Fitting a nanobody to a Nitrospirota ATP-binding protein

The nanobody covers a helical face of this Nitrospirota ATP-binding protein, where charged and hydrophobic side chains mingle beside a loop. All structures and binding outcomes here come from computer prediction, not measurement.

Target: MKETLLEIPSHPKYLSVVRSVIKKLCEIFNVEDSITEDLKLAVDEACTNIIRHAYRDDFTRKISIRLRVSRRRFQAIIEDDGEQTPEQALRGRDLDDVRPGGLGMHFIKKTFDEVRYERHKDINRLTLSREL

Starting nanobody: EVQLQESGGGLVQAGGSLRLSCAASGSTSKIYISGWYRQAPGKQREVVAVIMGSSFTFYVDSVKGRFTISRDNAKNTVYLQMNSLKPEDTAVYYCNVYDLDLGYTEEWGKGTLVTVSS

Predicted complex (target, then binder):
């Protein structure tokens, strides 16, 4: 499967670039519009979590995003060299959290069939996969 | 900056219904996540319902089957239909939204008061 590699600065304004690439790749493979919008939002939420939590709003860092798209599958592999995500955050925040961001991981898990988080040395890797 | 205006609250008898509205105005480009929250006297604000993306919804257990969140993207408005209201639902209700360019709005509005009498 061919892949598209992006490296963006860890600032929210560059997430629109990632969303545009996802949109275009999904168009190439004729992915349904509603699925495409959910994929864009889920990857956006994953990157936002990295910026806010792994990098603690340090906008001088980098996020690596590998996108593999075909007619039958979507995969995003997202890497950072920030702080490791705590186990509680991987399950999602407490549902009585007053901020909407506490539900982002739940949305990611709803959107993807596989959500895998790994830490090796200083690199965090989030792998998001779903059948289309 | 996104500005939020909650409305639709009021005094209602137990078992009654209310429909809350939250108008999002300002320079928002696209709102993908919207939620309703409530704060009862002496308690912390809690999530009530959230709508994310195309069809994902979440409800706190105490309101499942009674409340329905919905969104009208053309009007940038989020709704909460509240049926079979109970005195325990008495609270100030707030909305909040996620703007794709600006992130989550950190400032809360004034909210709208819902009072459910026995």
């Amino acid at each position: 499967m061919k892949e598209t590699l992006l490296e963006i600065p860890s600032h929210p304004k560059y997430l629109s670039v990632v969303r545009s690439v996802i949109k275009k790749l999904c168009e190439i493979f004729n992915v349904e519009d509603s699925i495409t919008e959910d994929l864009k939002l889920a990857v956006d939420e994953a990157c936002t979590n990295i910026i806010r939590h792994a990098y603690r709003d340090d906008f001088t860092r980098k996020i690596s995003i590998r996108l593999r798209v075909s007619r039958r599958r979507f995969q995003a592999i997202i890497e950072d060299d920030g702080e490791q995500t705590p186990e509680q955050a991987l399950r999602g925040r407490d549902l009585d959290d007053v901020r909407p961001g506490g539900l982002g991981m739940h949305f990611i898990k709803k959107t993807f069939d596989e959500v895998r988080y790994e830490r090796h040395k200083d690199i965090n890797r989030l792998t998001l996969s779903r059948e289309l | 900056e996104v500005q939020l205006q909650e409305s639709g609250g009021g005094l209602v008898q137990a078992g009654g219904s209310l429909r809350l509205s939250c108008a999002a105005s300002g320079s928002t480009s696209k709102i993908y996540i919207s939620g309703w929250y409530r704060q009862a006297p002496g308690k912390q604000r809690e999530v009530v319902a959230v709508i994310m993306g195309s069809s994902f919804t979440f409800y706190v257990d105490s309101v499942k089957g009674r409340f329905t969140i919905s969104r009208d993207n053309a009007k940038n408005t989020v709704y909460l239909q509240m049926n079979s209201l109970k005195p325990e639902d008495t609270a100030v209700y707030y909305c909040n939204v996620y703007d794709l360019d600006l992130g989550y709005t950190e400032e809360w509005g004034k909210g709208t008061l819902v009072t459910v009498s026995s």

Numbering is sequential along each chain, not by an antibody scheme. Every replacement is in the binder, and each mutant is built on and compared with the reference, the best design so far.

1. Binder G53 grazes target D38, L41 and F107, while binder Y98 hydrogen-bonds to target D44 and binder L100 meets target R19. What do G53S, Y98S and L100Y do together? Prediction: They are expected to hurt. No reliable pose emerges, and no single replacement can be blamed.

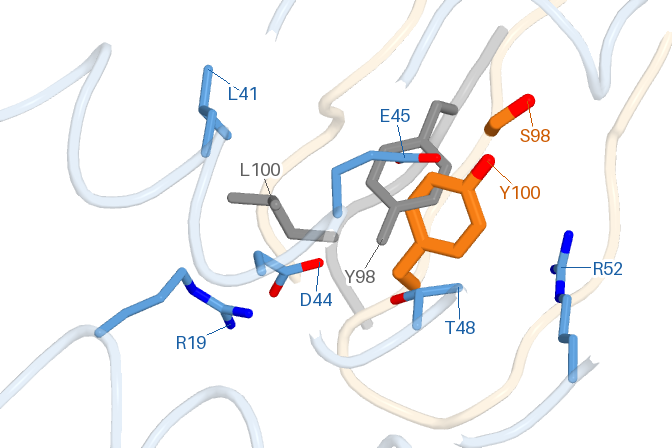
L100Y and Y98S near target R19 and D44, with old side chains gray, new ones orange and target residues blue. Each close-up shows one of several predicted models, with close polar atoms joined by dashes; the text goes by what most predictions agree on, which may be fewer bonds.

2. In CDR3, Y104 hydrogen-bonds to target E45 and touches G101. How does Y104W fare? Prediction: Predicted affinity is about level. Tryptophan lies against target P100 and G101, perhaps offsetting the lost hydrogen bond. Binder K30 also loses its salt bridge to target E37.

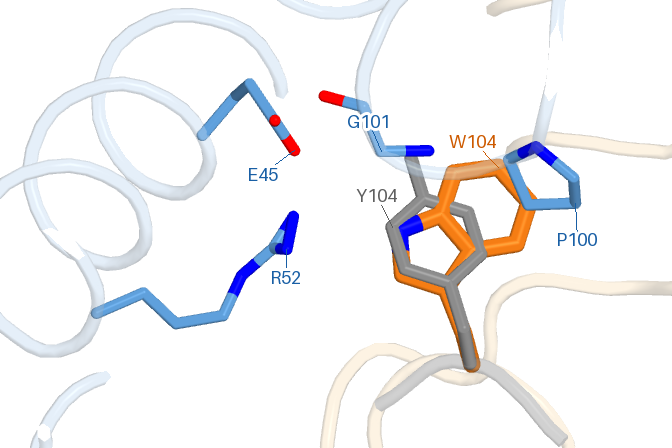
Y104W with target E45, P100 and G101.

3. M52 in CDR2 rests on target L103 and F107. What about M52Y? Prediction: Binding is expected to change little. Tyrosine keeps both contacts and hydrogen-bonds to the backbone of target P100 and G104, so a ring apparently fits too.

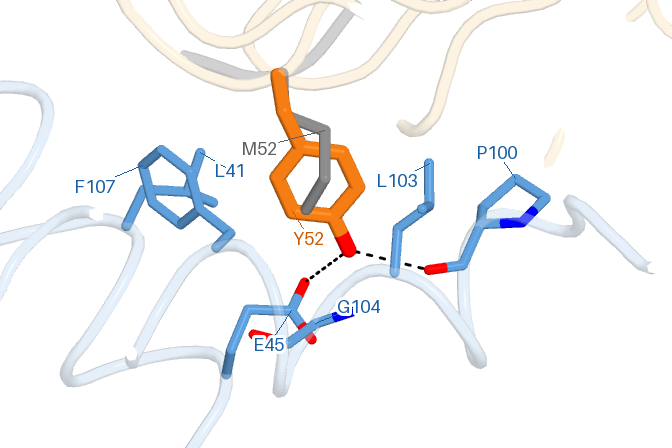
M52Y with target P100, L103, G104 and F107.

4. What if M52V replaces that same methionine beside target L103 and F107? Prediction: The mutant is predicted to bind more weakly, with an uncertain pose. Short, branched valine may lack the reach that methionine and tyrosine share.

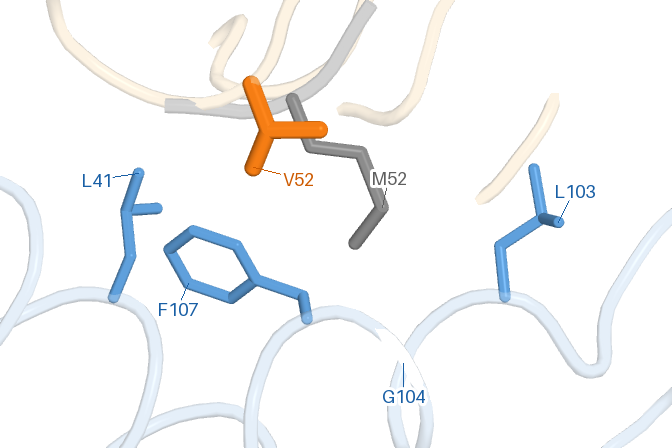
M52V with target L103 and F107.

5. Binder G53 lightly brushes target D38, L41 and F107. What does G53R do? Prediction: Predicted affinity is far lower, and no dependable pose forms. There may be no room for arginine, or the loop may need glycine's flexibility.

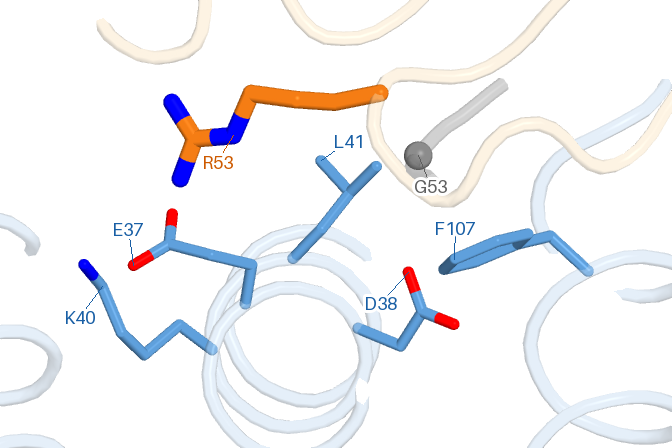
G53R laid onto the earlier design's pose, near target D38, L41 and F107.

6. Binder L100 leans on target R19. How does L100M compare? Prediction: Expected binding is much the same. Methionine touches target R19 and L41, and its backbone hydrogen-bonds to R19, but binder K30 loses its salt bridge. The changes may cancel.

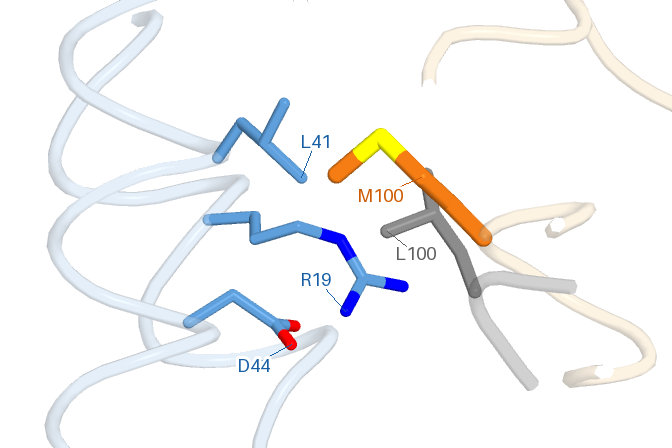
L100M with target R19 and L41.

7. Binder Y32 hydrogen-bonds to target E37 and touches L41. Binder G53 skims target D38, L41 and F107, and binder F56 covers target F107 and K110. What follows from Y32R, G53T and F56Y? Prediction: The set is predicted to weaken binding greatly, leaving no trustworthy pose. Losing glycine 53 is again a suspect, though it is not isolated here.

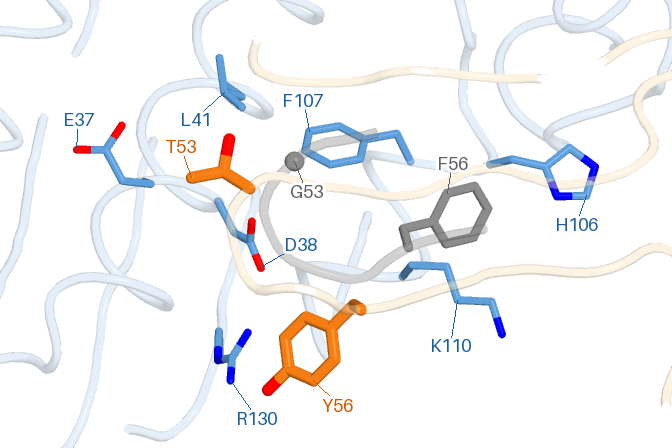
F56Y and G53T with target D38, L41, F107 and K110.

8. What does L100D do where leucine meets target R19? Prediction: Predicted affinity hardly moves. Despite their opposite charges, aspartate only grazes R19, and binder Y104 leaves target G101. This position seems tolerant.

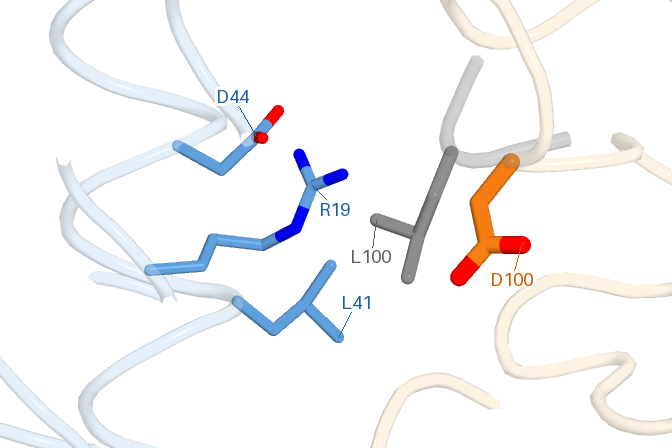
L100D with target R19.

9. Binder Y98 hydrogen-bonds to target D44. How does Y98R fare? Prediction: It is predicted to strengthen binding and becomes the reference. Arginine forms a salt bridge with target E45, and its positive charge probably suits this acidic stretch. Binder L100 gains target L41, while binder Y104 shifts from target G101 to P12 and T48.

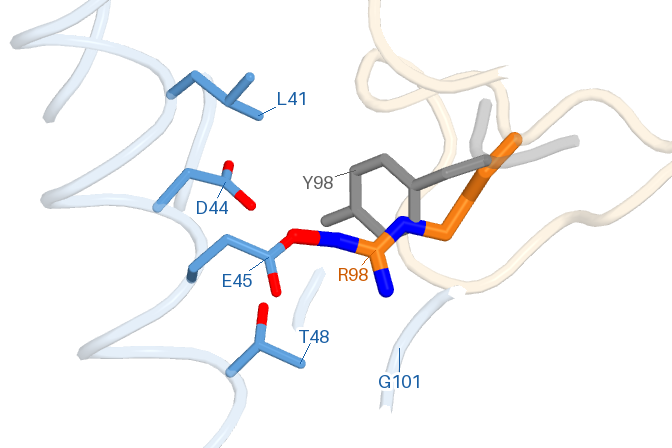
Y98R with target D44 and E45.

10. Binder S54 hydrogen-bonds to target D38 through both side chain and backbone. What about S54T? Prediction: The mutant is predicted to bind more tightly, so the reference now carries Y98R and S54T. Threonine keeps those bonds and nestles against target S34 and D38, while binder S55 gains a hydrogen bond to D38. The added methyl likely improves the fit without sacrificing the hydroxyl.

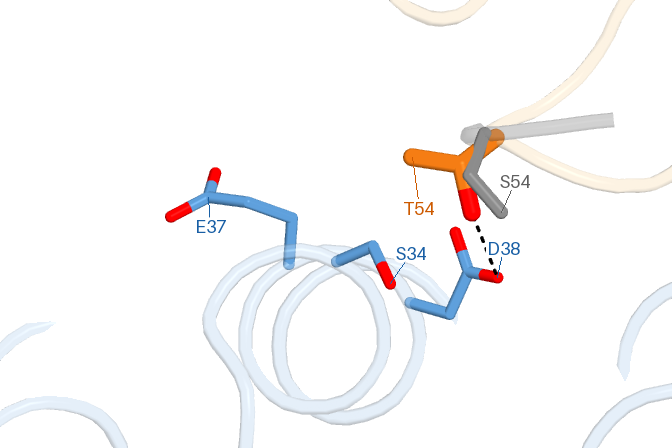
S54T with target S34 and D38.

11. I33 in CDR1 sits against target L41. What does I33G do? Prediction: It is expected to hurt badly. Glycine makes no lasting target contact, and binder F58 and Y104 lose contacts too. Binder R98 gains a salt bridge to target D44, but that apparently cannot make up for the missing hydrophobic support.

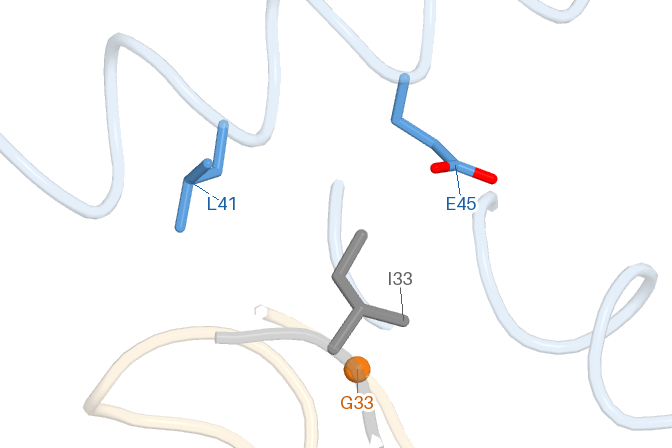
I33G with target L41 and E45.

12. Binder Y104 now touches target P12, T48 and R52. How does Y104S compare? Prediction: Predicted affinity stays about even. Serine gives up that packing and bonds to R52 through its backbone, suggesting that the ring is dispensable.

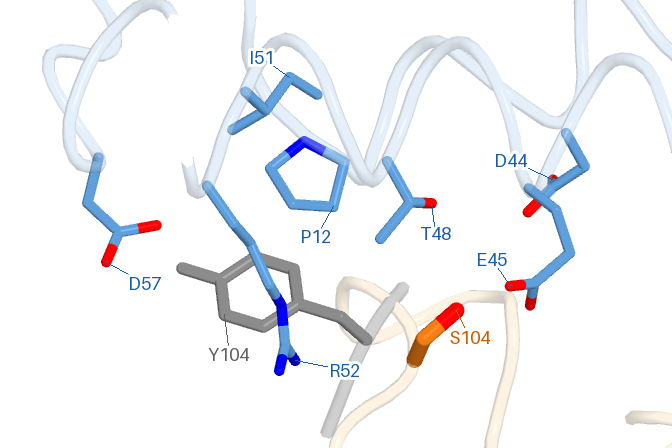
Y104S with target P12, T48 and R52.

13. And Y104N, replacing the same ring beside target P12, T48 and R52? Prediction: Little change in binding is expected. Asparagine hydrogen-bonds to T48, another sign that this position accepts varied side chains.

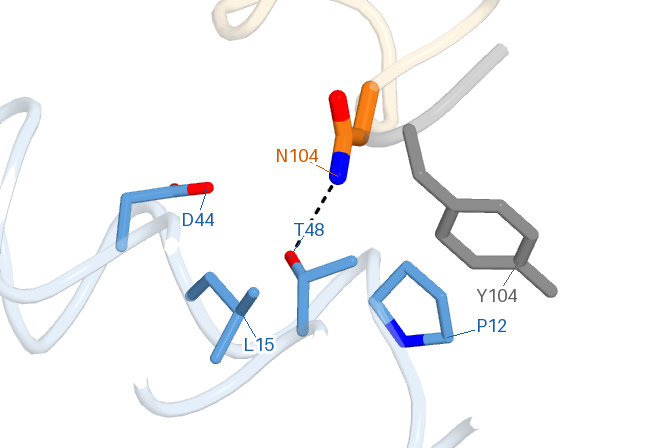
Y104N near target P12 and T48, with the old binder laid onto the new pose.

14. Binder F58 lies on target L95 and L103, binder L102 has no lasting partner, and binder Y104 meets target P12, T48 and R52. What do F58Y, L102K and Y104Q do? Prediction: Predicted affinity is higher, and all three join the reference. Y58 keeps its packing and hydrogen-bonds to the backbone of target L95. Q104 hydrogen-bonds to target D44 and E45, touches T48 and bonds to R52 through its backbone, while K102 stays unengaged. The new hydrogen bonds may explain the gain, but credit cannot be divided.

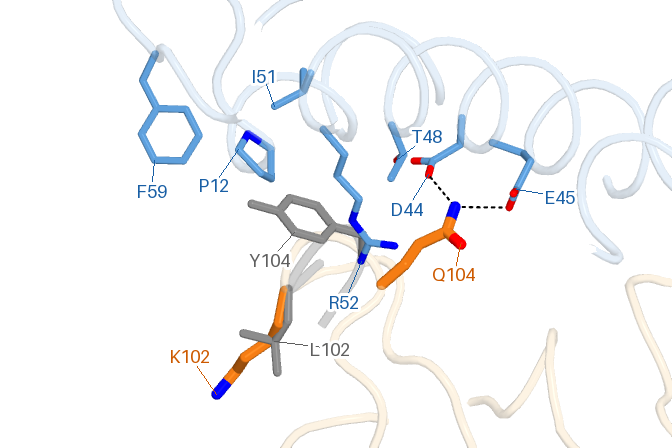
Y104Q and L102K with target D44, E45, T48 and R52.

15. Binder T54 grips target S34 and D38, binder Y58 holds target L95 and L103, and the backbone of binder G103 bonds to target R52. What about T54S, Y58R and G103L? Prediction: The combination is predicted to weaken binding. The new leucine reaches target P12, T48, I51, R52 and F59. However, serine loses target S34, arginine keeps only packing against target L95, and binder Y32 and I33 release target E37 and L41 respectively. Together these losses may outweigh the added contacts.

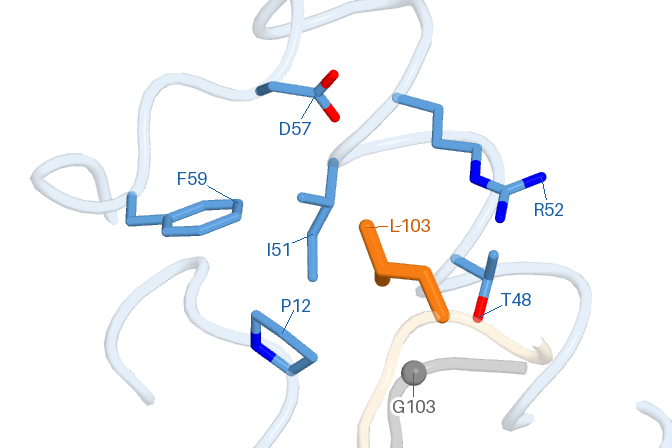
G103L with target P12, T48, I51, R52 and F59.

16. Binder T54 hydrogen-bonds to target D38 and the backbone of S34. How does T54L fare? Prediction: The mutant is predicted to bind far more weakly. Leucine still touches S34, but of those hydrogen bonds only the one from its backbone to D38 survives. This site probably needs the small size and hydroxyl common to serine and threonine.

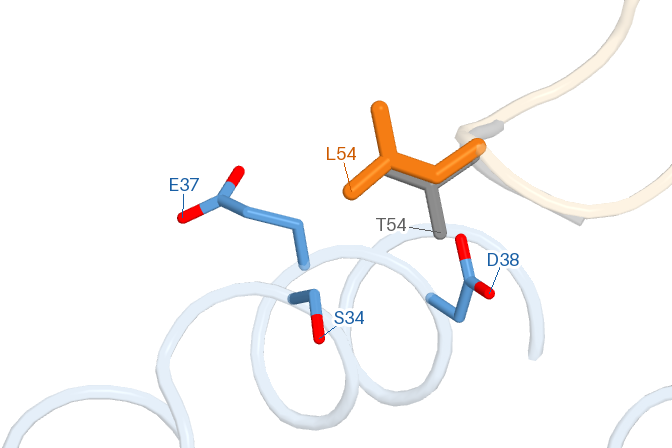
T54L with target S34 and D38.

17. Binder Y58 covers target L95 and L103 and bonds to the L95 backbone. What does Y58W do? Prediction: Expected binding is essentially unchanged, so the reference stays. Tryptophan retains the packing without the hydrogen bond, suggesting that the aromatic surface matters more.

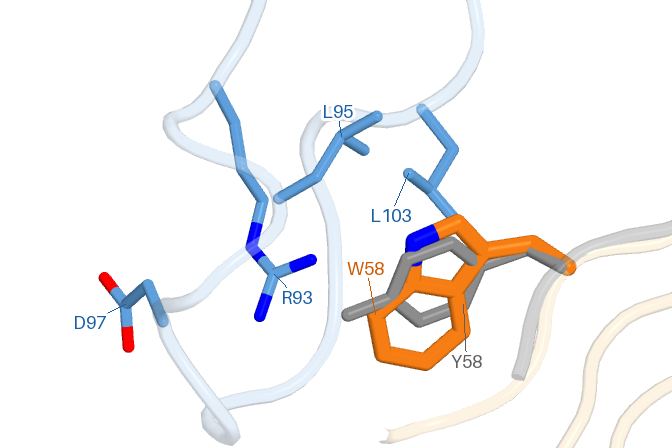
Y58W with target L95 and L103.

The best design is mutant 14, carrying S54T, F58Y, Y98R, L102K and Y104Q. It is predicted to bind far more tightly than the start, with moderate confidence in its modelled interface.

Final nanobody: EVQLQESGGGLVQAGGSLRLSCAASGSTSKIYISGWYRQAPGKQREVVAVIMGTSFTYYVDSVKGRFTISRDNAKNTVYLQMNSLKPEDTAVYYCNVRDLDKGQTEEWGKGTLVTVSS

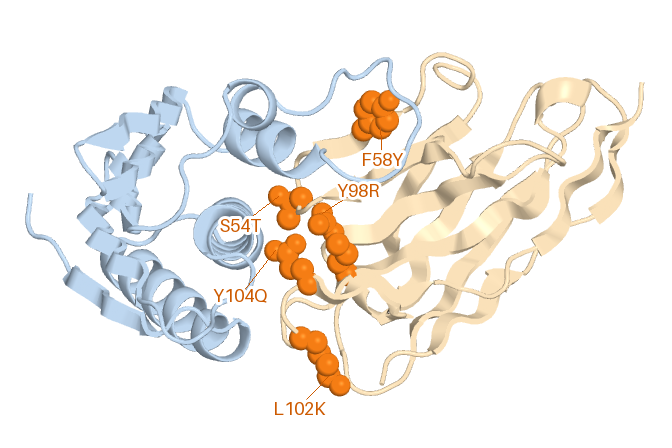
The final complex, with the target pale blue, the binder pale orange and side chains that differ from the start as orange spheres.

For this target, the predictions favor hydrophobic cover with well-placed polar partners. Binder I33 covers target L41, methionine or tyrosine at binder 52 reaches target L103 and F107, and an aromatic ring at binder 58 lies on target L95 and L103. The acidic residues favor threonine at binder 54, facing target D38, and arginine at binder 98, facing target E45. Binder positions 100 and 104 are more forgiving. The predictions argue against shrinking binder 33 or 52, putting leucine at 54, or replacing glycine 53, although only arginine is tested alone there.